Editing a minibinder against C-type lectin domain family 2 member D-like

The target is C-type lectin domain family 2 member D-like from Scinciformata, possibly a single domain of it: MRIAKSKKPHSIVLVRKPSHDVAAHRGPPCPRYWNWYEGNCYYFSKEEKDWSSSQKFCAAHNASLARIESEDMDFVMKYKGKSSYWIGLRREKGQPWKWINGDNSVLQVIGDGGNCAYLNDEGEATASSSMCNIEHLWLCRKSDASASSSVI

The starting design is a 77-residue minibinder: EEEEEEEEGDGPGSKEFKRKREKLKNMLKKLWKKANRKGNKEKKEELEELYKEYQAFKNSGDIDPLDKLRKEAAKLQ

The predicted pose of the binder on its target:
């Protein structure tokens, strides 16, 4: 049964049934040189910076140093290889580790080397603490381009 | 972005500087990680100071300070 409704200020008009074209595909979900995974874009740097400079780089690209969900860890480990990468995990001295967004981290951070954390240069999914001025490769993360057009 | 082909080997070229810079950085980071695992606070602090000196020279083009730092780092192995 079709029921028409008018959105005009004065009347109700019968409306056709909705069409089946509800999904929209747009250009690439991530910028060039970013890696898509499960709705997020990841940037694995090719140069090294300290933690703060790495975060500034990510912010300039509408991203942040990566917060890594458990579901994304295998993907991250595969793409990072054996290199060390800064991630979006830091602390105030004597305080719990926090992701950039303020969440407490469940990712184990090894050592008492400092207040910034990096993913280890081995093949294990662990992080180590470090002074924030040490230079590492860095990992940015942001939502892909389709995040704001969520499905109803 | 001019990635010129740098003079190899014999020139006082930026290629030799960049290679020594990278080697020194990686040596300092490896030594620092080792000292941190062993809980050697004194060695860790010495390596942190050498890393700050490396940062002061990393864009200088001057190889001599890098060679001096490399020799100092070797004493902390």

All structures and binding outcomes here are computer predictions, and none has been measured.

The first step is p.Lys25Trp, and its predicted effect on binding is detrimental. In the starting design, Lys25 on the binder's first helix forms a salt bridge with target Glu48. Tryptophan replaces that positive charge with a bulky neutral ring, and the variant cannot be placed reliably on the target. Losing the charge pair is a plausible cause.

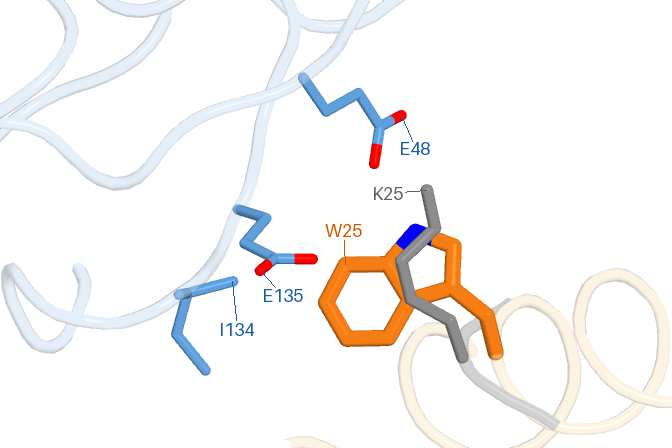
The p.Lys25Trp variant is laid onto the earlier pose near target Glu48, Ile134 and Glu135, with the old side chain gray, the new one orange and target residues blue. The close-ups each come from a single predicted structure, whose polar contacts are dashed; the text follows the consensus of the predictions, so the two can differ.

Together, p.Lys25Val, p.Lys29Arg and p.Gln55Ile leave the design a weaker predicted binder. Both lysines pair with target Glu48, and Lys29 also lies against target Ile134 and hydrogen-bonds to the Glu135 backbone. Gln55, on the second helix, bonds to the backbone of target Asn133. Arginine keeps its charge, but valine and isoleucine can make neither polar interaction. No dependable pose emerges, and the edits cannot be judged separately.

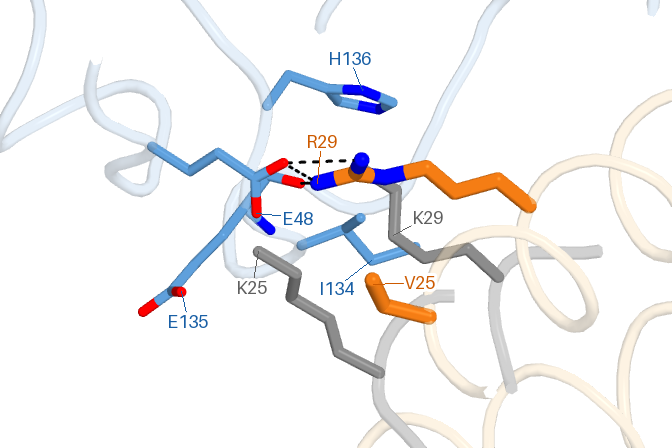
The edits p.Lys29Arg and p.Lys25Val are shown with target Glu48, Ile134, Glu135 and His136.

With p.Lys29Ser, p.Glu48Trp and p.Gln55Arg, the modelled association with the target seems to deteriorate. Serine lacks the reach and charge of Lys29, and arginine lengthens the side chain facing target Asn133. The binder's own Glu48, on the second helix, rests against target Met131 and here becomes a large ring. The docking is too uncertain to show which change matters.

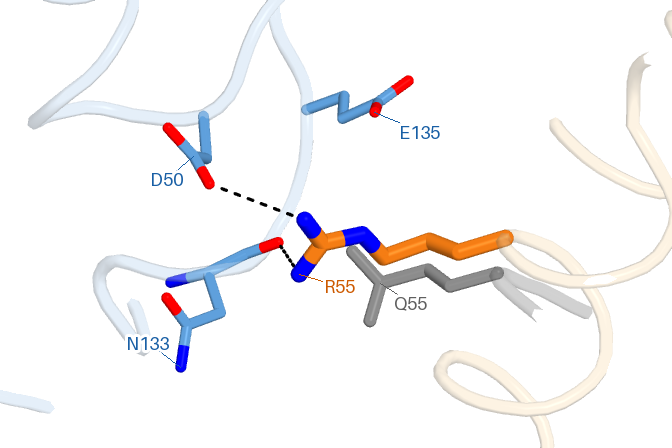
The edit p.Gln55Arg is shown with target Asp50, Asn133 and Glu135.

With p.Asn36His, p.Glu48Leu and p.Lys52Leu, the binder is predicted to hold the target less tightly. Asn36, on the first helix, grazes the target's Gly111 to Gly113 loop and Ser129, while Lys52 only brushes target Asn133. These light contacts might seem easy to replace, yet changing them along with the contact to target Met131 leaves the binder without a convincing placement.

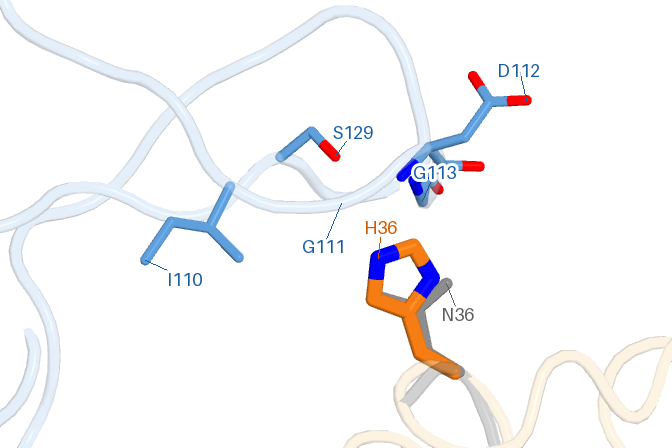
The p.Asn36His variant is laid onto the earlier pose beside target Ile110 to Gly113 and Ser129.

On its own, p.Glu48Leu likely gives a poorer binder than the current lead, which is still the starting design. Leucine would ordinarily suit a nonpolar neighbor such as target Met131, but the model finds no trustworthy complex. The known contact does not explain this result.

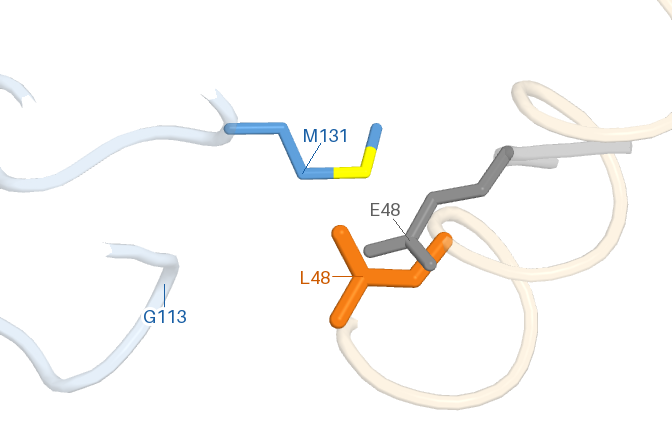
The edit p.Glu48Leu is shown with target Gly113 and Met131.

For p.Asn36Phe, the bottom line is poorer predicted binding. Asparagine offers a small polar amide to the target's glycine-rich loop and Ser129, whereas phenylalanine is larger and cannot make comparable hydrogen bonds. The pose becomes uncertain, suggesting that this site is selective about size or polarity.

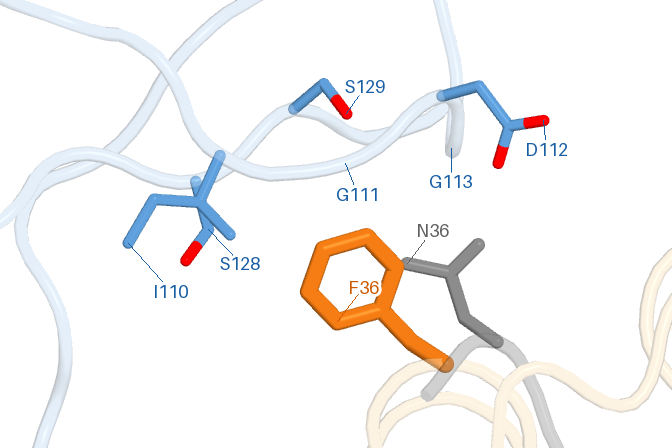
The edit p.Asn36Phe is shown with target Ile110 to Gly113, Ser128 and Ser129.

The computed effect of p.Glu48His on binding is unfavorable. Histidine puts a polar ring where glutamate meets target Met131, and again no reliable pose results. Polarity alone is apparently not enough to replace glutamate here.

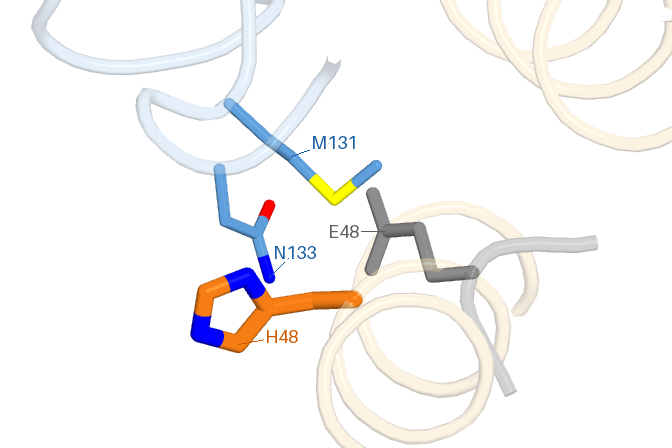
The edit p.Glu48His is shown with target Met131 and Asn133.

Taken alone, p.Glu48Trp leaves the design a weaker binder in the prediction. Its broad ring could in principle cover target Met131, but no credible arrangement is found. Leucine, histidine and tryptophan all remove a negative charge, so glutamate's charge or flexible shape may matter in a way its contact does not reveal.

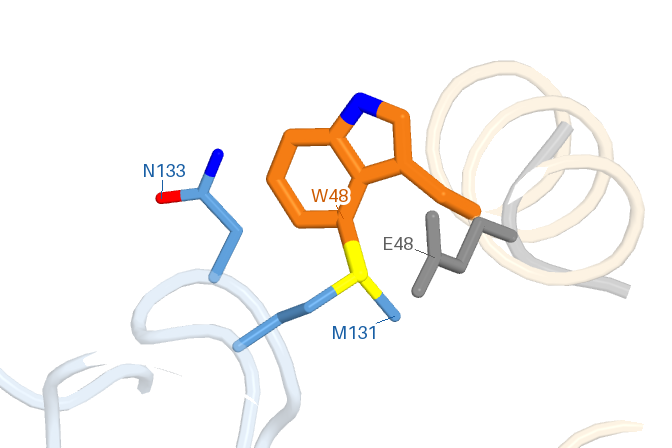
The edit p.Glu48Trp is shown beside target Met131 and Asn133.

With p.Lys29Met, p.Asn36Ala and p.Lys58Arg, the predicted association seems to weaken. Methionine resembles lysine in shape but cannot form the salt bridge to target Glu48, and alanine removes the amide of Asn36. Arginine retains the charge with which Lys58 pairs with target Glu135. The complex is poorly defined, and no single edit can be blamed.

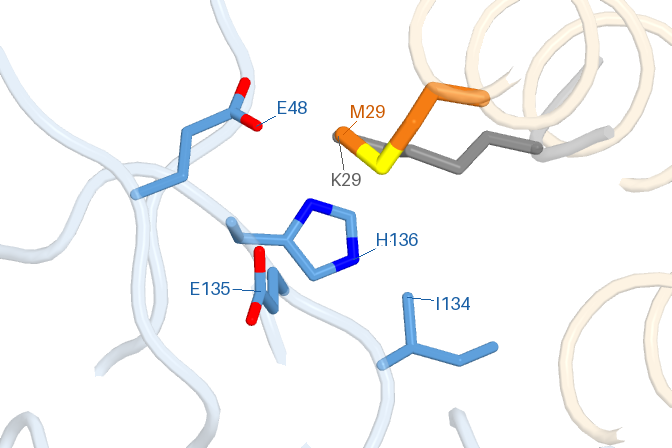
The edit p.Lys29Met is shown with target Glu48, Ile134, Glu135 and His136.

With p.Met27Phe, p.Lys44Arg and p.Gln55Leu, the binder is predicted to bind the target far more tightly. Lys44, on the second helix, only skims target Asp112 and Gly113, whereas arginine settles against both and forms a salt bridge with Asp112. Its broad, charged tip is well suited to an aspartate on a loop. Leu55 trades a backbone hydrogen bond for packing against target Asn133, and binder Lys25 gains contact with target Glu135. Position 27 stays clear of the target with either side chain. The new salt bridge is an attractive explanation, but no variant isolates it. All three edits carry forward as the current lead.

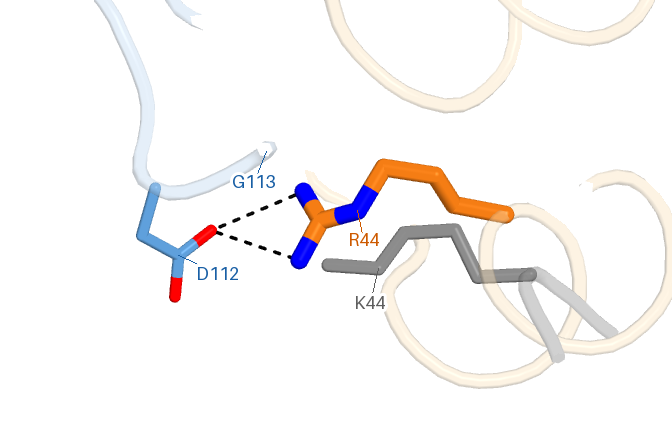
The edit p.Lys44Arg is shown with target Asp112 and Gly113.

Applied to this design, p.Asn36His likely makes a far poorer binder than the current lead. Asn36 has only slight contact with target Gly113 and Ser129, yet histidine leaves the model unable to settle on a pose. Since even a polar ring fares badly, the shape and hydrogen-bonding geometry of asparagine may be what suits the site.

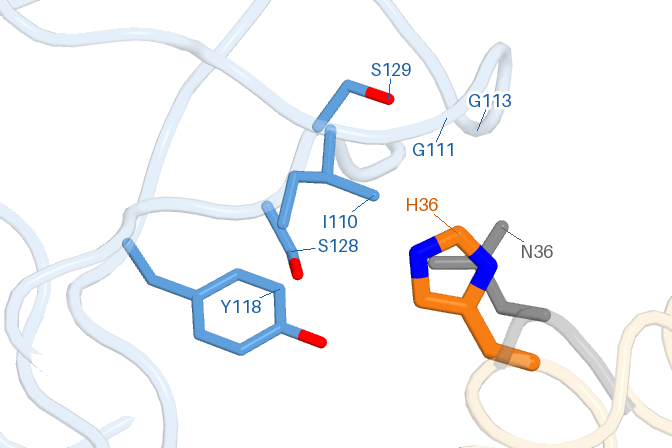
The edit p.Asn36His is shown with target Ile110, Gly111, Gly113, Tyr118, Ser128 and Ser129.

For p.Lys33Ser, p.Tyr51Ala and p.Leu55Glu, the bottom line is weaker computed binding. Lys33, on the first helix, hydrogen-bonds to target Ser84, lies against Tyr118 and pairs with Asp121; serine makes only a hydrogen bond to Tyr118. Tyr51, on the second helix, covers target Met131 and Ile134 and bonds to the backbone and side chain of Glu135, while alanine scarcely reaches Met131. Glu55 gives up packing on target Asn133 and brings a like charge near Glu135, with which binder Lys25 and Tyr54 lose contact. Binder Trp32 gains contact with target Ser129, and Asn36 with Gly111 and Gly113, but the losses around Glu135 probably outweigh this.

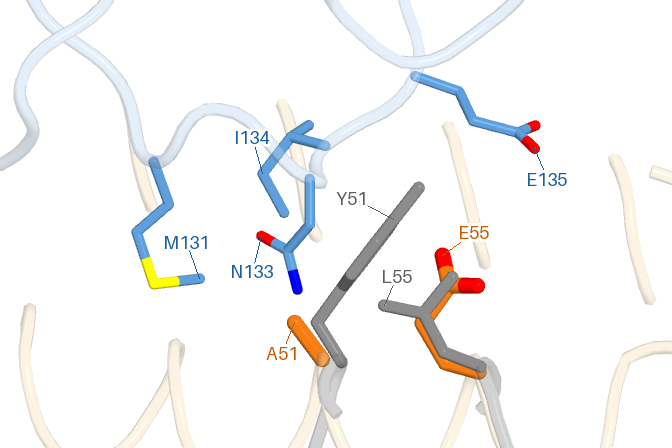
The edits p.Tyr51Ala and p.Leu55Glu are shown with target Met131, Asn133, Ile134 and Glu135.

The predicted effect of p.Lys33His on binding is favorable. Histidine gives up lysine's links to target Ser84 and Asp121 and hydrogen-bonds to target Tyr118. Meanwhile, binder Trp32 gains contact with target Ser129 and Met131, and Asn36 with Gly111. Similar gains accompany serine in the previous step, so a shorter polar residue may let the first helix seat more closely, at a profit even after losing a salt bridge. His33 joins the current lead.

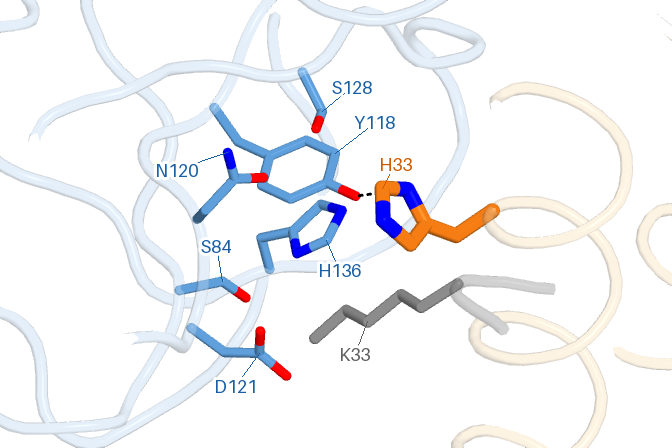
The edit p.Lys33His is shown with target Ser84, Tyr118, Asn120, Asp121, Ser128 and His136.

The edit p.Arg70Tyr leaves the design an about equally good binder, as modelled. Position 70 is on the third helix, and neither side chain engages the target. Binder His33 rests more closely against target Tyr118, without evident benefit, and the edit is not kept.

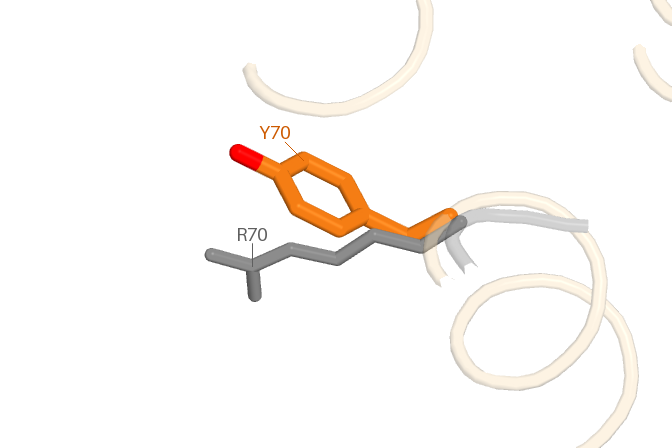
The edit p.Arg70Tyr is shown with no target residue close enough to draw.

With p.Glu6Ser, p.Glu8Asn and p.Lys38Ala, the predicted association seems to hold. The glutamates lie in the binder's N-terminal loop and Lys38 on its first helix. None of these positions has lasting contact with the target before or after, which fits the neutral result. The current lead stays unchanged.

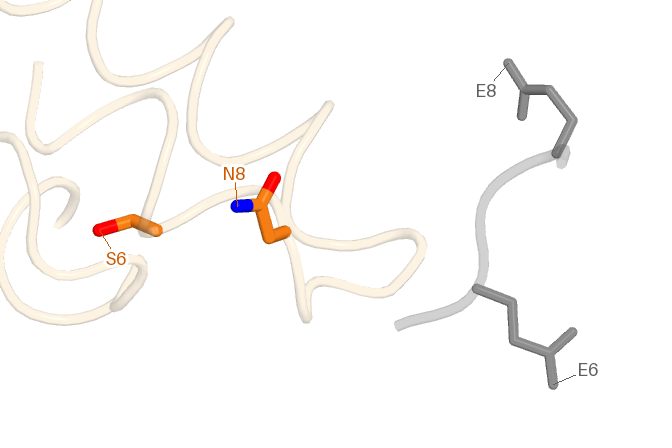
The edits p.Glu6Ser and p.Glu8Asn are shown with the old binder laid onto the new pose and no target residue close enough to draw.

With p.Lys15Arg, p.Arg37Ala and p.Glu46Ala, the binder is expected to bind about as tightly. Positions 15 and 46 remain out of contact. Alanine removes the contact of Arg37 with target Ile110, and binder Trp32 loses touch with target Ser129. Both contacts therefore look dispensable in this setting, though the edits are not adopted.

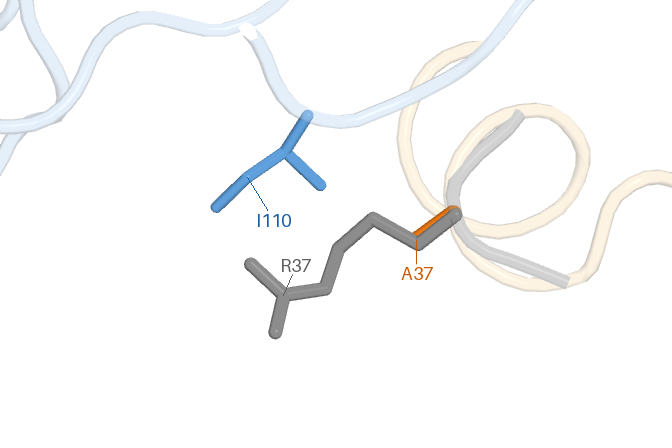
The edit p.Arg37Ala is shown with target Ile110.

The combination of p.Glu4Asp, p.Glu5Asp and p.Lys52Glu is likely on par with the current lead in binding. The first two shorten acidic loop residues that do not engage the target. The third reverses a charge, but both side chains only graze the uncharged target Asn133, which may explain the tolerance. Binder His33 again leans on target Tyr118, and the current lead stands.

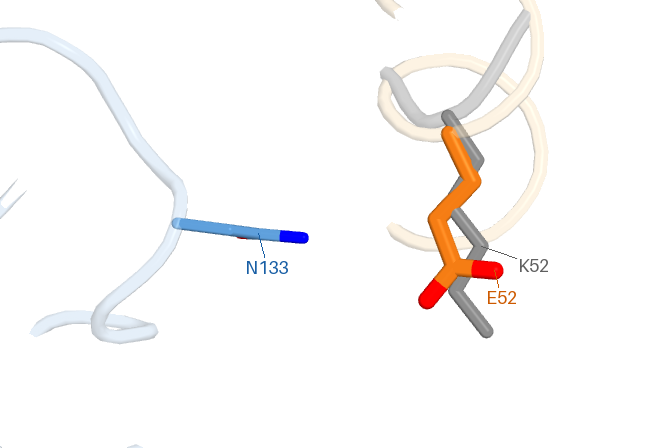
The edit p.Lys52Glu is shown with target Asn133.

For p.Asn36Tyr, p.Glu48Val and p.Leu55Lys, the bottom line is much poorer predicted binding. In the current lead, Asn36 nestles against target Gly111 and hydrogen-bonds to the backbones of Asp112, Gly113 and Ser129, as well as the Ser129 side chain. Tyrosine is unlikely to reproduce that network. The contacts of binder Glu48 with target Met131 and Leu55 with target Asn133 are also disturbed. No reliable pose remains, consistent with earlier edits at positions 36 and 48.

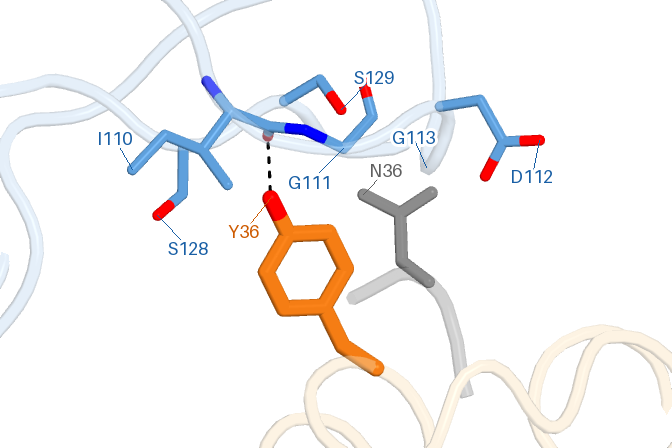
The edit p.Asn36Tyr is shown with target Ile110 to Gly113, Ser128 and Ser129.

The modelled effect of p.His33Phe, p.Asn36Val and p.Leu55Glu on binding is strongly detrimental. Phe33 loses the hydrogen bond to target Tyr118, although it touches Ser84, Tyr118, Asp121 and His136. Val36 keeps none of asparagine's contacts, and Glu55 only brushes target Asn133. The binder shifts: its Trp32 leaves target Gly113, Ser129 and Met131 for Tyr118, while its Lys25 and Arg37 form salt bridges with target Glu135 and Asp121, respectively. These gains apparently cannot replace the anchoring by Trp32 and Asn36, though the individual edits are not separated.

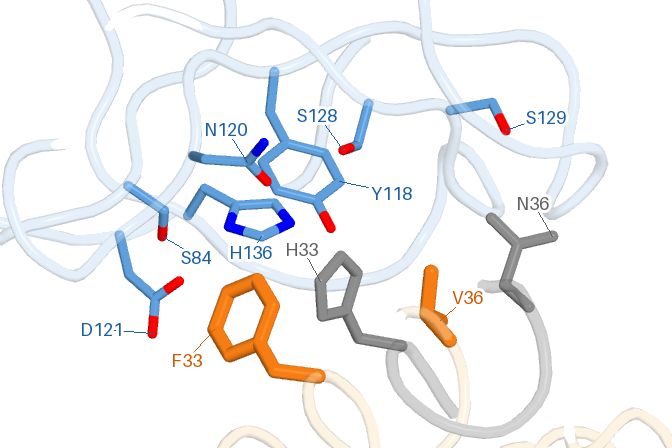
The edits p.His33Phe and p.Asn36Val are shown with target Ser84, Tyr118, Asp121, Ser129 and His136.

The best design overall carries p.Met27Phe, p.Lys33His, p.Lys44Arg and p.Gln55Leu, and is predicted to bind far better than the start, with a confidently modelled interface: EEEEEEEEGDGPGSKEFKRKREKLKNFLKKLWHKANRKGNKEKREELEELYKEYLAFKNSGDIDPLDKLRKEAAKLQ

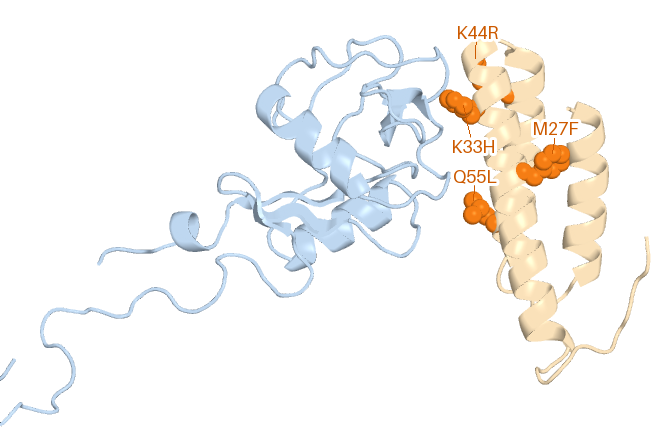
The whole final complex is shown with the target pale blue, the binder pale orange and side chains that differ from the start as orange spheres.

The predictions favor a binder whose first two helices pair central packing with well-placed polar groups. Binder Trp32 spreads a large ring over target Gly113, Ser129 to Met131 and Ile134, while Tyr51 covers Met131 and Ile134 and bonds to Glu135. Asn36 supplies a compact amide to the glycine-rich loop and Ser129, and His33 a modest polar ring for target Tyr118. Binder Glu48 beside target Met131 is preferred to every replacement tried, for reasons that remain unclear.

The target's acidic residues are best met with positive charges or hydrogen-bond donors: binder Lys25 and Lys29 for target Glu48, Arg44 for target Asp112, and Tyr54 and Lys58 for target Glu135. Leu55 provides nonpolar packing against target Asn133, although its benefit, like that of Arg44 and Phe27, is seen only in combination.

The predictions argue against replacing binder Asn36 or Glu48 or removing the charge at position 25. Less directly, they discourage changing Lys29, shrinking Tyr51 or putting an acid at position 55 near target Glu135. The edits tried in the N-terminal loop, on the third helix and at peripheral positions 37 and 52 leave predicted binding about the same.